# Mutating a minibinder against a citrate lyase subunit beta-like protein

The target came from the citrate lyase subunit beta-like protein of Cupriavidus basilensis: MAAAAIARSYLFVPANRPERFAKANASGAHAVILDLEDAVSDKDKCRARGLLEAYLANGGSGMVRINATQTEWFEGDVRLGREQGVTGIVLPKAESAADVALVARHLRARR

The starting binder had 80 residues: SDATMIKFFNDNVIIVLIQKGGKVEVRVLKYDDKTDEYELKYRYTADNVKYVEIEKSDDEVTFYFYDKNDDYFYKKYDLN

The predicted pose of the binder on its target:
């Protein structure tokens, strides 16, 4: 993962392993990232999103790494950012102002 | 590698952390209800940053920029 520059310590948890989410959040890591991207095979990404959505709907929390804006999974993934427990979004390979603006508009709906 | 992290600060304010190579940029964006758009209110780019920590209060955000030796400097932005 990129970014030592984002947090001092990271704990990535594949989003298709929901049994691990609560323990990860209790671990004391500076950032726990519930990962729909690199940790989840393409064939499992939609199922993983469903598992993550259920966790968040039941009061779960964490940061979420979503799939890139160019992928078929982006629209479904980014909508998860509206859940109250989502503390932030990690967007892989985003460099353009348009990519950030797109995600920011989806996150605005939390108001 | 390159990454962007987008975090809520509050209902109207988001913080963006962008890593590109050895550079890190932080941004503060505030929602403007007159234009229905987020407006860029603050941007700062630093070299040779290992990680960034964010401290927030009701009206202020502080970015702490740490190098490889854990020496740091900070930048503050007043949300008001």
């Amino acid at each position: 993962m990129a970014a030592a520059a984002i947090a001092r310590s990271y704990l990535f948890v594949p989003a298709n392993r929901p049994e691990r989410f609560a323990k990860a959040n209790a671990s004391g890591a500076h950032a726990v990232i519930l990962d729909l991207e690199d940790a989840v095979s393409d064939k499992d990404k939609c199922r993983a999103r469903g598992l993550l959505e259920a966790y968040l709907a039941n009061g779960g929390s964490g940061m979420v790494r979503i799939n890139a804006t160019q992928t078929e999974w982006f629209e479904g993934d980014v909508r998860l950012g509206r859940e109250q427990g989502v503390t932030g979004i990690v967007l892989p390979k985003a460099e353009s102002a348009a990519d950030v603006a797109l995600v920011a508009r989806h996150l605005r709906a939390r108001r | 590698s390159d990454a962007t992290m987008i975090k809520f600060f509050n209902d109207n304010v988001i913080i963006v952390l962008i890593q590109k190579g050895g550079k890190v940029e932080v941004r503060v964006l505030k929602y403007d209800d007159k234009t229905d758009e987020y407006e860029l209110k603050y941007r700062y780019t630093a070299d040779n940053v290992k990680y960034v920590e964010i401290e927030k209060s009701d009206d202020e955000v502080t970015f702490y920029f740490y190098d490889k030796n854990d020496d740091y400097f900070y930048k503050k932005y007043d949300l008001n």

The site comprised a target strand and a neighboring helix. The binder's first strand paired with target I89 and L91 through backbone hydrogen bonds, while its side chains met target V100, V103, L107 and R110 along the helix.

All structures and binding effects here came from computation rather than measurement. Each mutant was compared with its template, the best design so far. Residues belong to the binder unless attributed to the target.

## The first strand and its surroundings

The first mutant was D2E/Y38W. D2 had grazed target K93, and Y38 had rested on target A104. With these mutations, the complex was predicted to stay about as stable as before. W38 added a hydrogen bond to the target A104 backbone and reached target R108, but E2 approached the like charge of target E95, perhaps offsetting any gain.

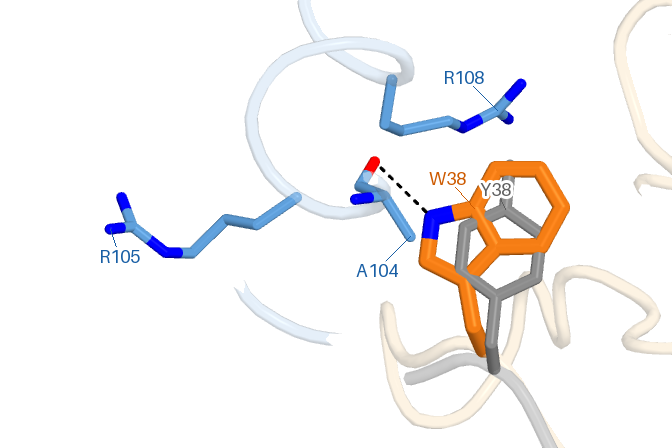
Y38W is shown beside target A104, R105 and R108, with the old side chain gray, the new one orange and target residues blue. Dashes in these pictures mark polar contacts in a single prediction; the text follows the consensus of the predictions, so the two can differ.

Next came M5V/F8L/N12F/V52M. M5 had covered target I6, M63 and V90, and F8 target L107 and R110; N12 had brushed target R111, and V52 had paired with target A5. Introducing these mutations lowered the predicted affinity. The binder shifted, V5 kept only target I6, and L8 only target L107, suggesting that smaller side chains filled the site less well.

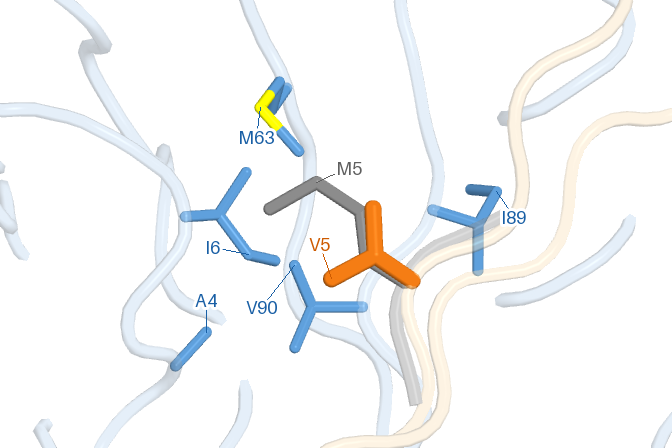
M5V is shown with target I6, M63 and V90.

In D2S/A3Y/I54H/D70G, the old D2 and A3 had only skimmed the target, while I54 and D70 had no lasting contact. Introducing this set greatly increased the predicted affinity, and it became the template. In a shifted pose, S2 paired with target K93 and hydrogen-bonded to target E95, while F8 paired with target T87. Longer strand pairing plausibly helped, although no single mutation could be credited.

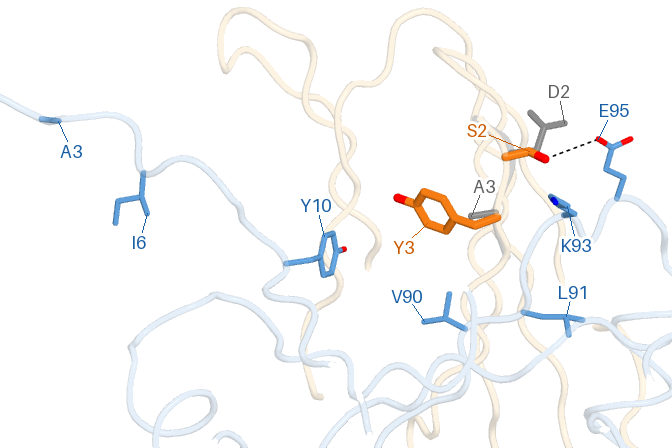
A3Y and D2S appear with target Y10, L91, K93 and E95.

## The target helix and the strand beside it

K7F/Y31W replaced K7, which lay against target M63, and Y31, which spanned target R108 and R111. The pair amounted to a large downgrade in predicted binding. F7 still met target M63, but W31 kept only target R108. N12 also lost its bond to target R111 and I14 left target L107, suggesting a looser hold on the helix end.

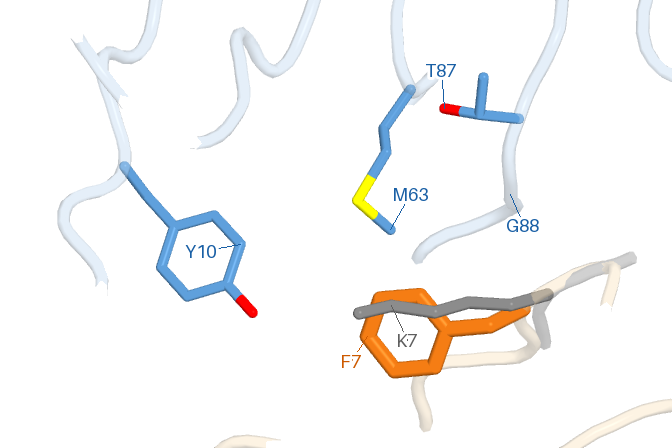
K7F is shown among target Y10, M63, T87 and G88.

Before I18Q/Y31A/D36Q/Y51T, Y31 had contacted target R108 and R111, and D36 had formed a salt bridge with the former. I18 had grazed target A94, and Y51 had rested on target R8. Carrying these mutations, the binder formed a far weaker modelled interaction than the template. A31 lost target R111, and neutral Q36 traded the salt bridge for a hydrogen bond; both losses may have mattered.

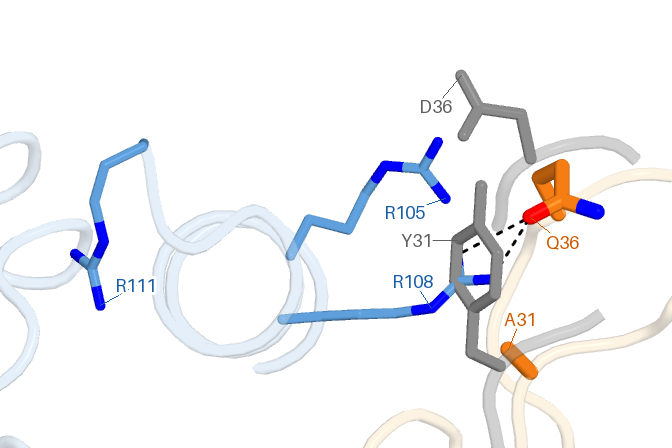
D36Q and Y31A appear beside target R105, R108 and R111.

T4I/K7P/Y31F altered T4, which hydrogen-bonded to the backbone of target L91 and A94, along with the residues contacting target M63, R108 and R111. Owing to these mutations, the modelled complex weakened sharply. I4 kept its strand pairing but exchanged the other bond for packing, P7 left target M63, and F31 missed target R111. Proline, which lacks an amide hydrogen, probably suited the strand poorly.

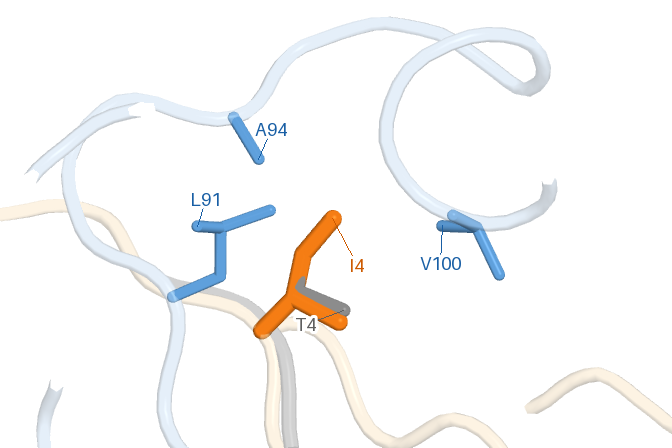
T4I is shown with target L91, A94 and V100.

In S2Y/I6F/R27Y, the old S2 had bonded to target K93 and E95, I6 had touched target V103, and R27 had brushed the helix. Introducing the three left predicted affinity about unchanged. F6 spread across target I89, L91, V100 and V103, but M5 and K7 lost target M63, so the changes may have cancelled.

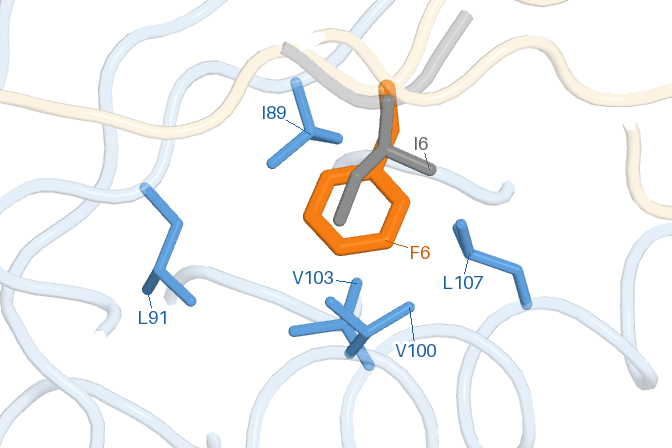
I6F appears among target I89, L91, V100, V103 and L107.

Y3L/N12E/Y31E replaced the lightly engaged Y3, the N12 bonded to target R111, and the ring spanning target R108 and R111. Introducing these mutations greatly decreased the predicted affinity. E31 made a salt bridge with target R108, but the binder moved, E12 had no steady partner, and F8 lost its pairing with target T87. Complementary charge apparently could not compensate.

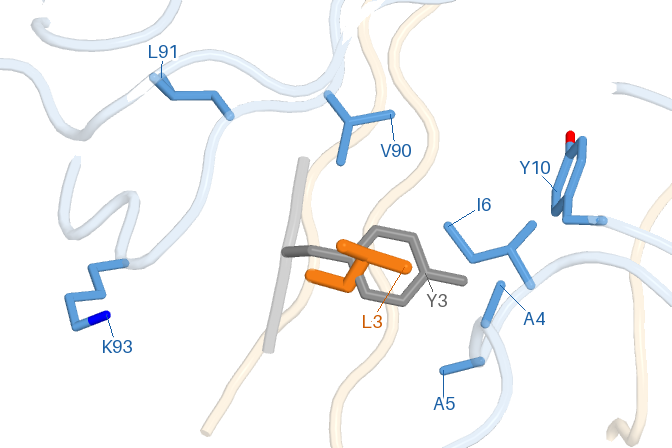
Y3L is shown near target Y10, V90 and L91.

Before I14L/Y31F/K76R, I14 had touched target L107, Y31 had spanned target R108 and R111, and K76 had no lasting contact. This set was an upgrade in predicted binding and became the template. L14 reached both target A104 and L107, while F31 retained both arginines. Leucine's shape probably fitted the helix better, though its contribution was not isolated.

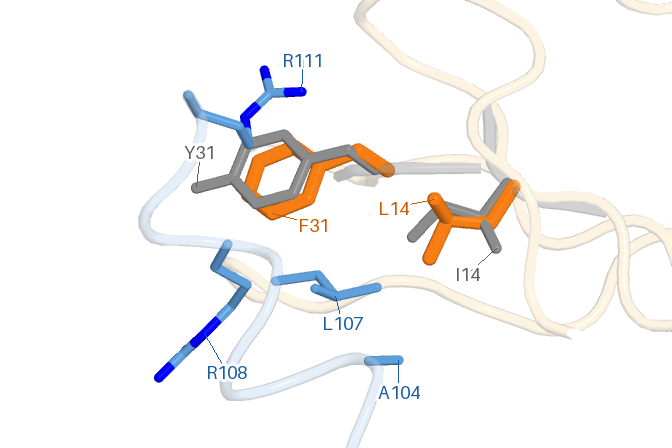
Y31F and I14L appear with target A104, L107, R108 and R111.

## The binder's sheet and the interface rim

L17I/F65L changed two residues without steady target contacts. Carrying them, the binder formed a stronger predicted interaction than the template, which it replaced. Neither new residue engaged the target, so the contacts did not explain the gain.

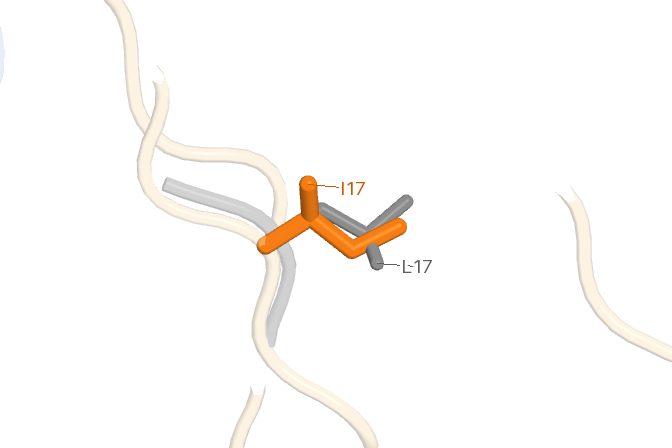
L17I is shown with no target residue close enough to draw.

N12D/Y66I replaced a hydrogen-bond partner of target R111 and a tyrosine that grazed target I6. Owing to this pair, the modelled complex weakened. D12 formed a salt bridge with target R111, but I66 lost touch with the target and F8 left target V86. The lost packing may have outweighed the new ion pair.

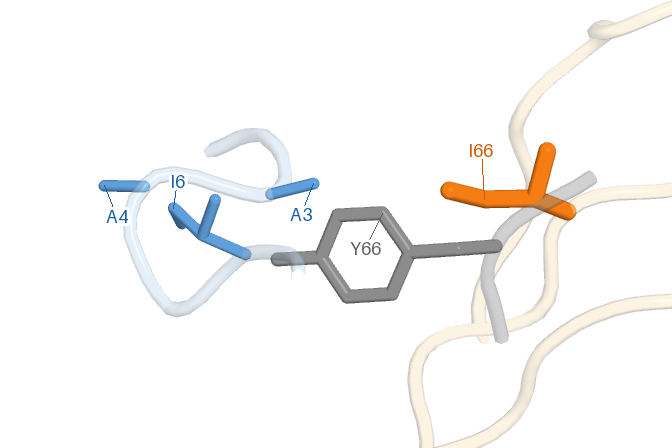
Y66I is shown near target A3, A4 and I6.

In T4R/I18V/V52I, the old T4 had bonded to the backbone of target L91 and E95, I18 had rested on target A94, and V52 had no steady partner. Introducing these mutations sharply lowered the predicted affinity. R4 lay against target A94 and V100 but lost the bond to target E95, V18 fell out of contact, and L14 left target L107. Position 4 seemed to prefer a small polar residue.

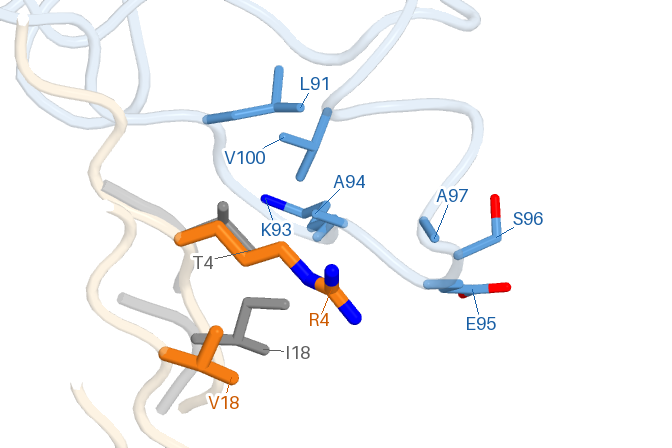
T4R and I18V appear with target L91, A94, E95 and V100.

## The helix face and the paired strand

Before L14I/Y38W/E53V, L14 had covered target A104 and L107, Y38 had met target A104 and R108, and E53 had hydrogen-bonded to target H30. Introducing this set greatly decreased the expected affinity. I14 merely grazed target A104, W38 lost target R108, and V53 swapped its bond for packing on target A3 and I6. Since Y38W had appeared in a neutral mutant, the other two were likelier causes.

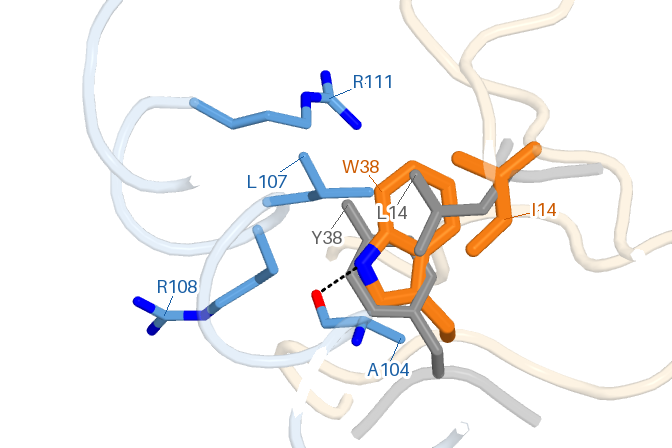
Y38W and L14I are shown beside target A104, L107, R108 and R111.

S2Y/T4W/R27M/F31D replaced two small residues bonded to the backbone at target A94 and E95, an arginine skimming the helix, and the ring against target R108 and R111. It amounted to a large downgrade in predicted binding. D31 formed salt bridges with both target arginines, yet the pose shifted, F8 unpaired from target T87, and L14 left target L107. Added bulk on the first strand or loss of the ring may have displaced the binder.

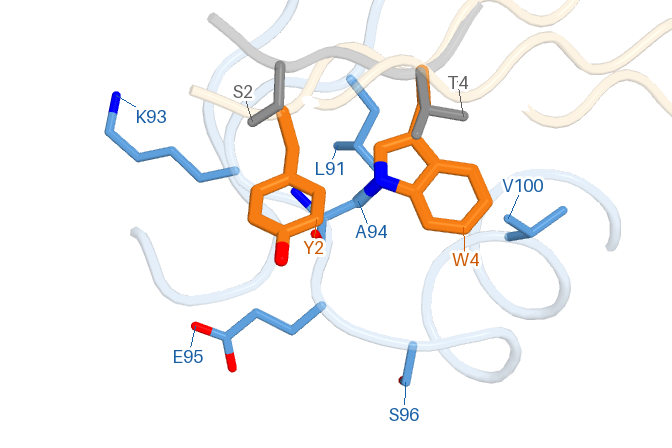
T4W and S2Y appear with target K93, A94, E95 and V100.

In Y3D/I6E/D11Y/Y72Q, the old I6 had nestled against target V100 and V103, and the D11 backbone had bonded to target R111; Y3 touched only lightly and Y72 had no steady contact. Carrying these mutations, the binder had a far weaker predicted interaction than the template. It could not be placed reliably, leaving its contacts unknown. A charge at hydrophobic position 6 was a plausible cause.

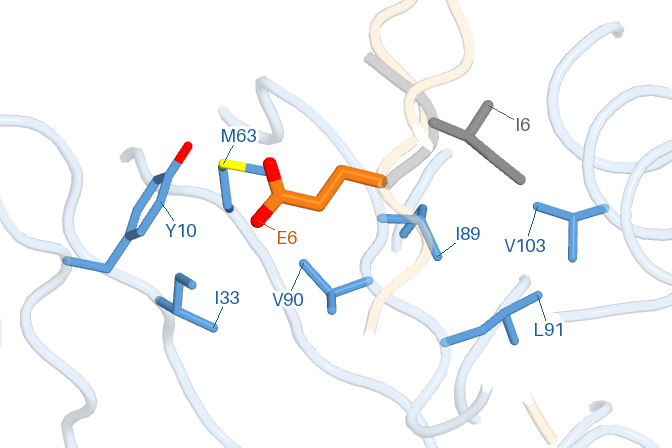
I6E is laid onto the template's pose among target I89, V90, L91 and V103.

Before K7E/L14I/Y38F, K7 had touched target M63, while L14 and Y38 had shared target A104 and reached target L107 and R108, respectively. Owing to these mutations, the modelled complex weakened greatly. E7 kept target M63, but I14 only brushed target A104 and F38 kept only target R108, again suggesting poorer helix coverage.

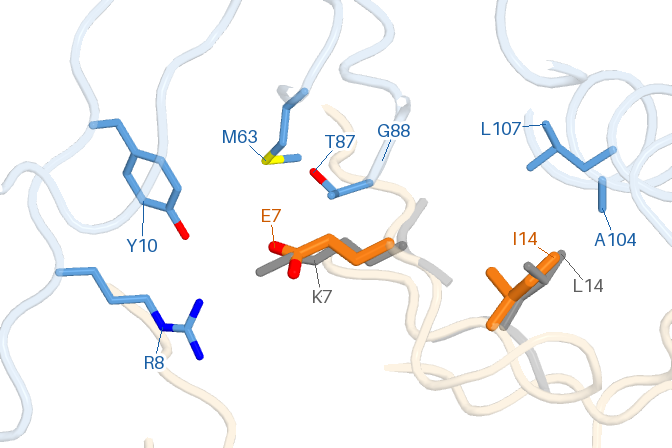
K7E and L14I are shown with target M63, A104 and L107.

## The whole interface

The best design combined D2S/A3Y/I54H/D70G, I14L/Y31F/K76R and L17I/F65L. Its interface was confidently modelled, and its predicted binding far exceeded that of the start.

Final sequence: SSYTMIKFFNDNVLIVIIQKGGKVEVRVLKFDDKTDEYELKYRYTADNVKYVEHEKSDDEVTFYLYDKNGDYFYKRYDLN

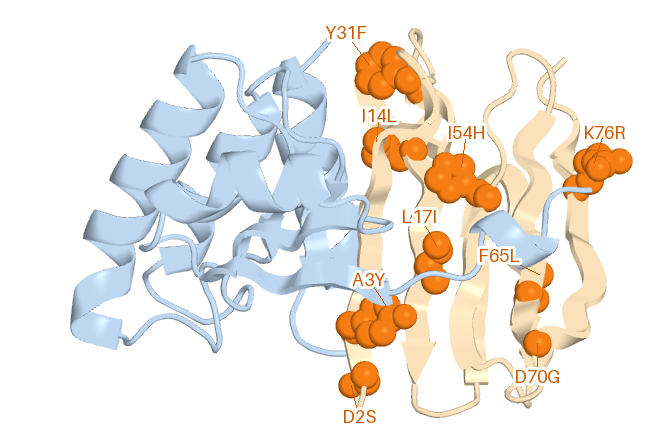
The final complex shows the target in pale blue and the binder in pale orange, with mutated side chains as orange spheres.

The predictions favored a first strand paired with target L91, I89 and T87 through binder positions 4, 6 and 8. Small polar S2 and T4 bonded to the adjoining target loop, while M5, I6 and F8 supplied hydrophobic packing. Against the target helix, they favored leucine at 14 covering target A104 and L107, phenylalanine at 31 across target R108 and R111, and tyrosine at 38. Acidic D33, D36 and E37 complemented the target's arginines.

They disfavored mutants with larger residues at 4, smaller ones at 5 and 8, charge at 6, proline at 7, or acids at 12 and 31, although each came with other mutations. Loss of contact between position 14 and target L107 recurred among the weakest predicted binders, and new salt bridges did not rescue mutants that gave up packing or strand pairing.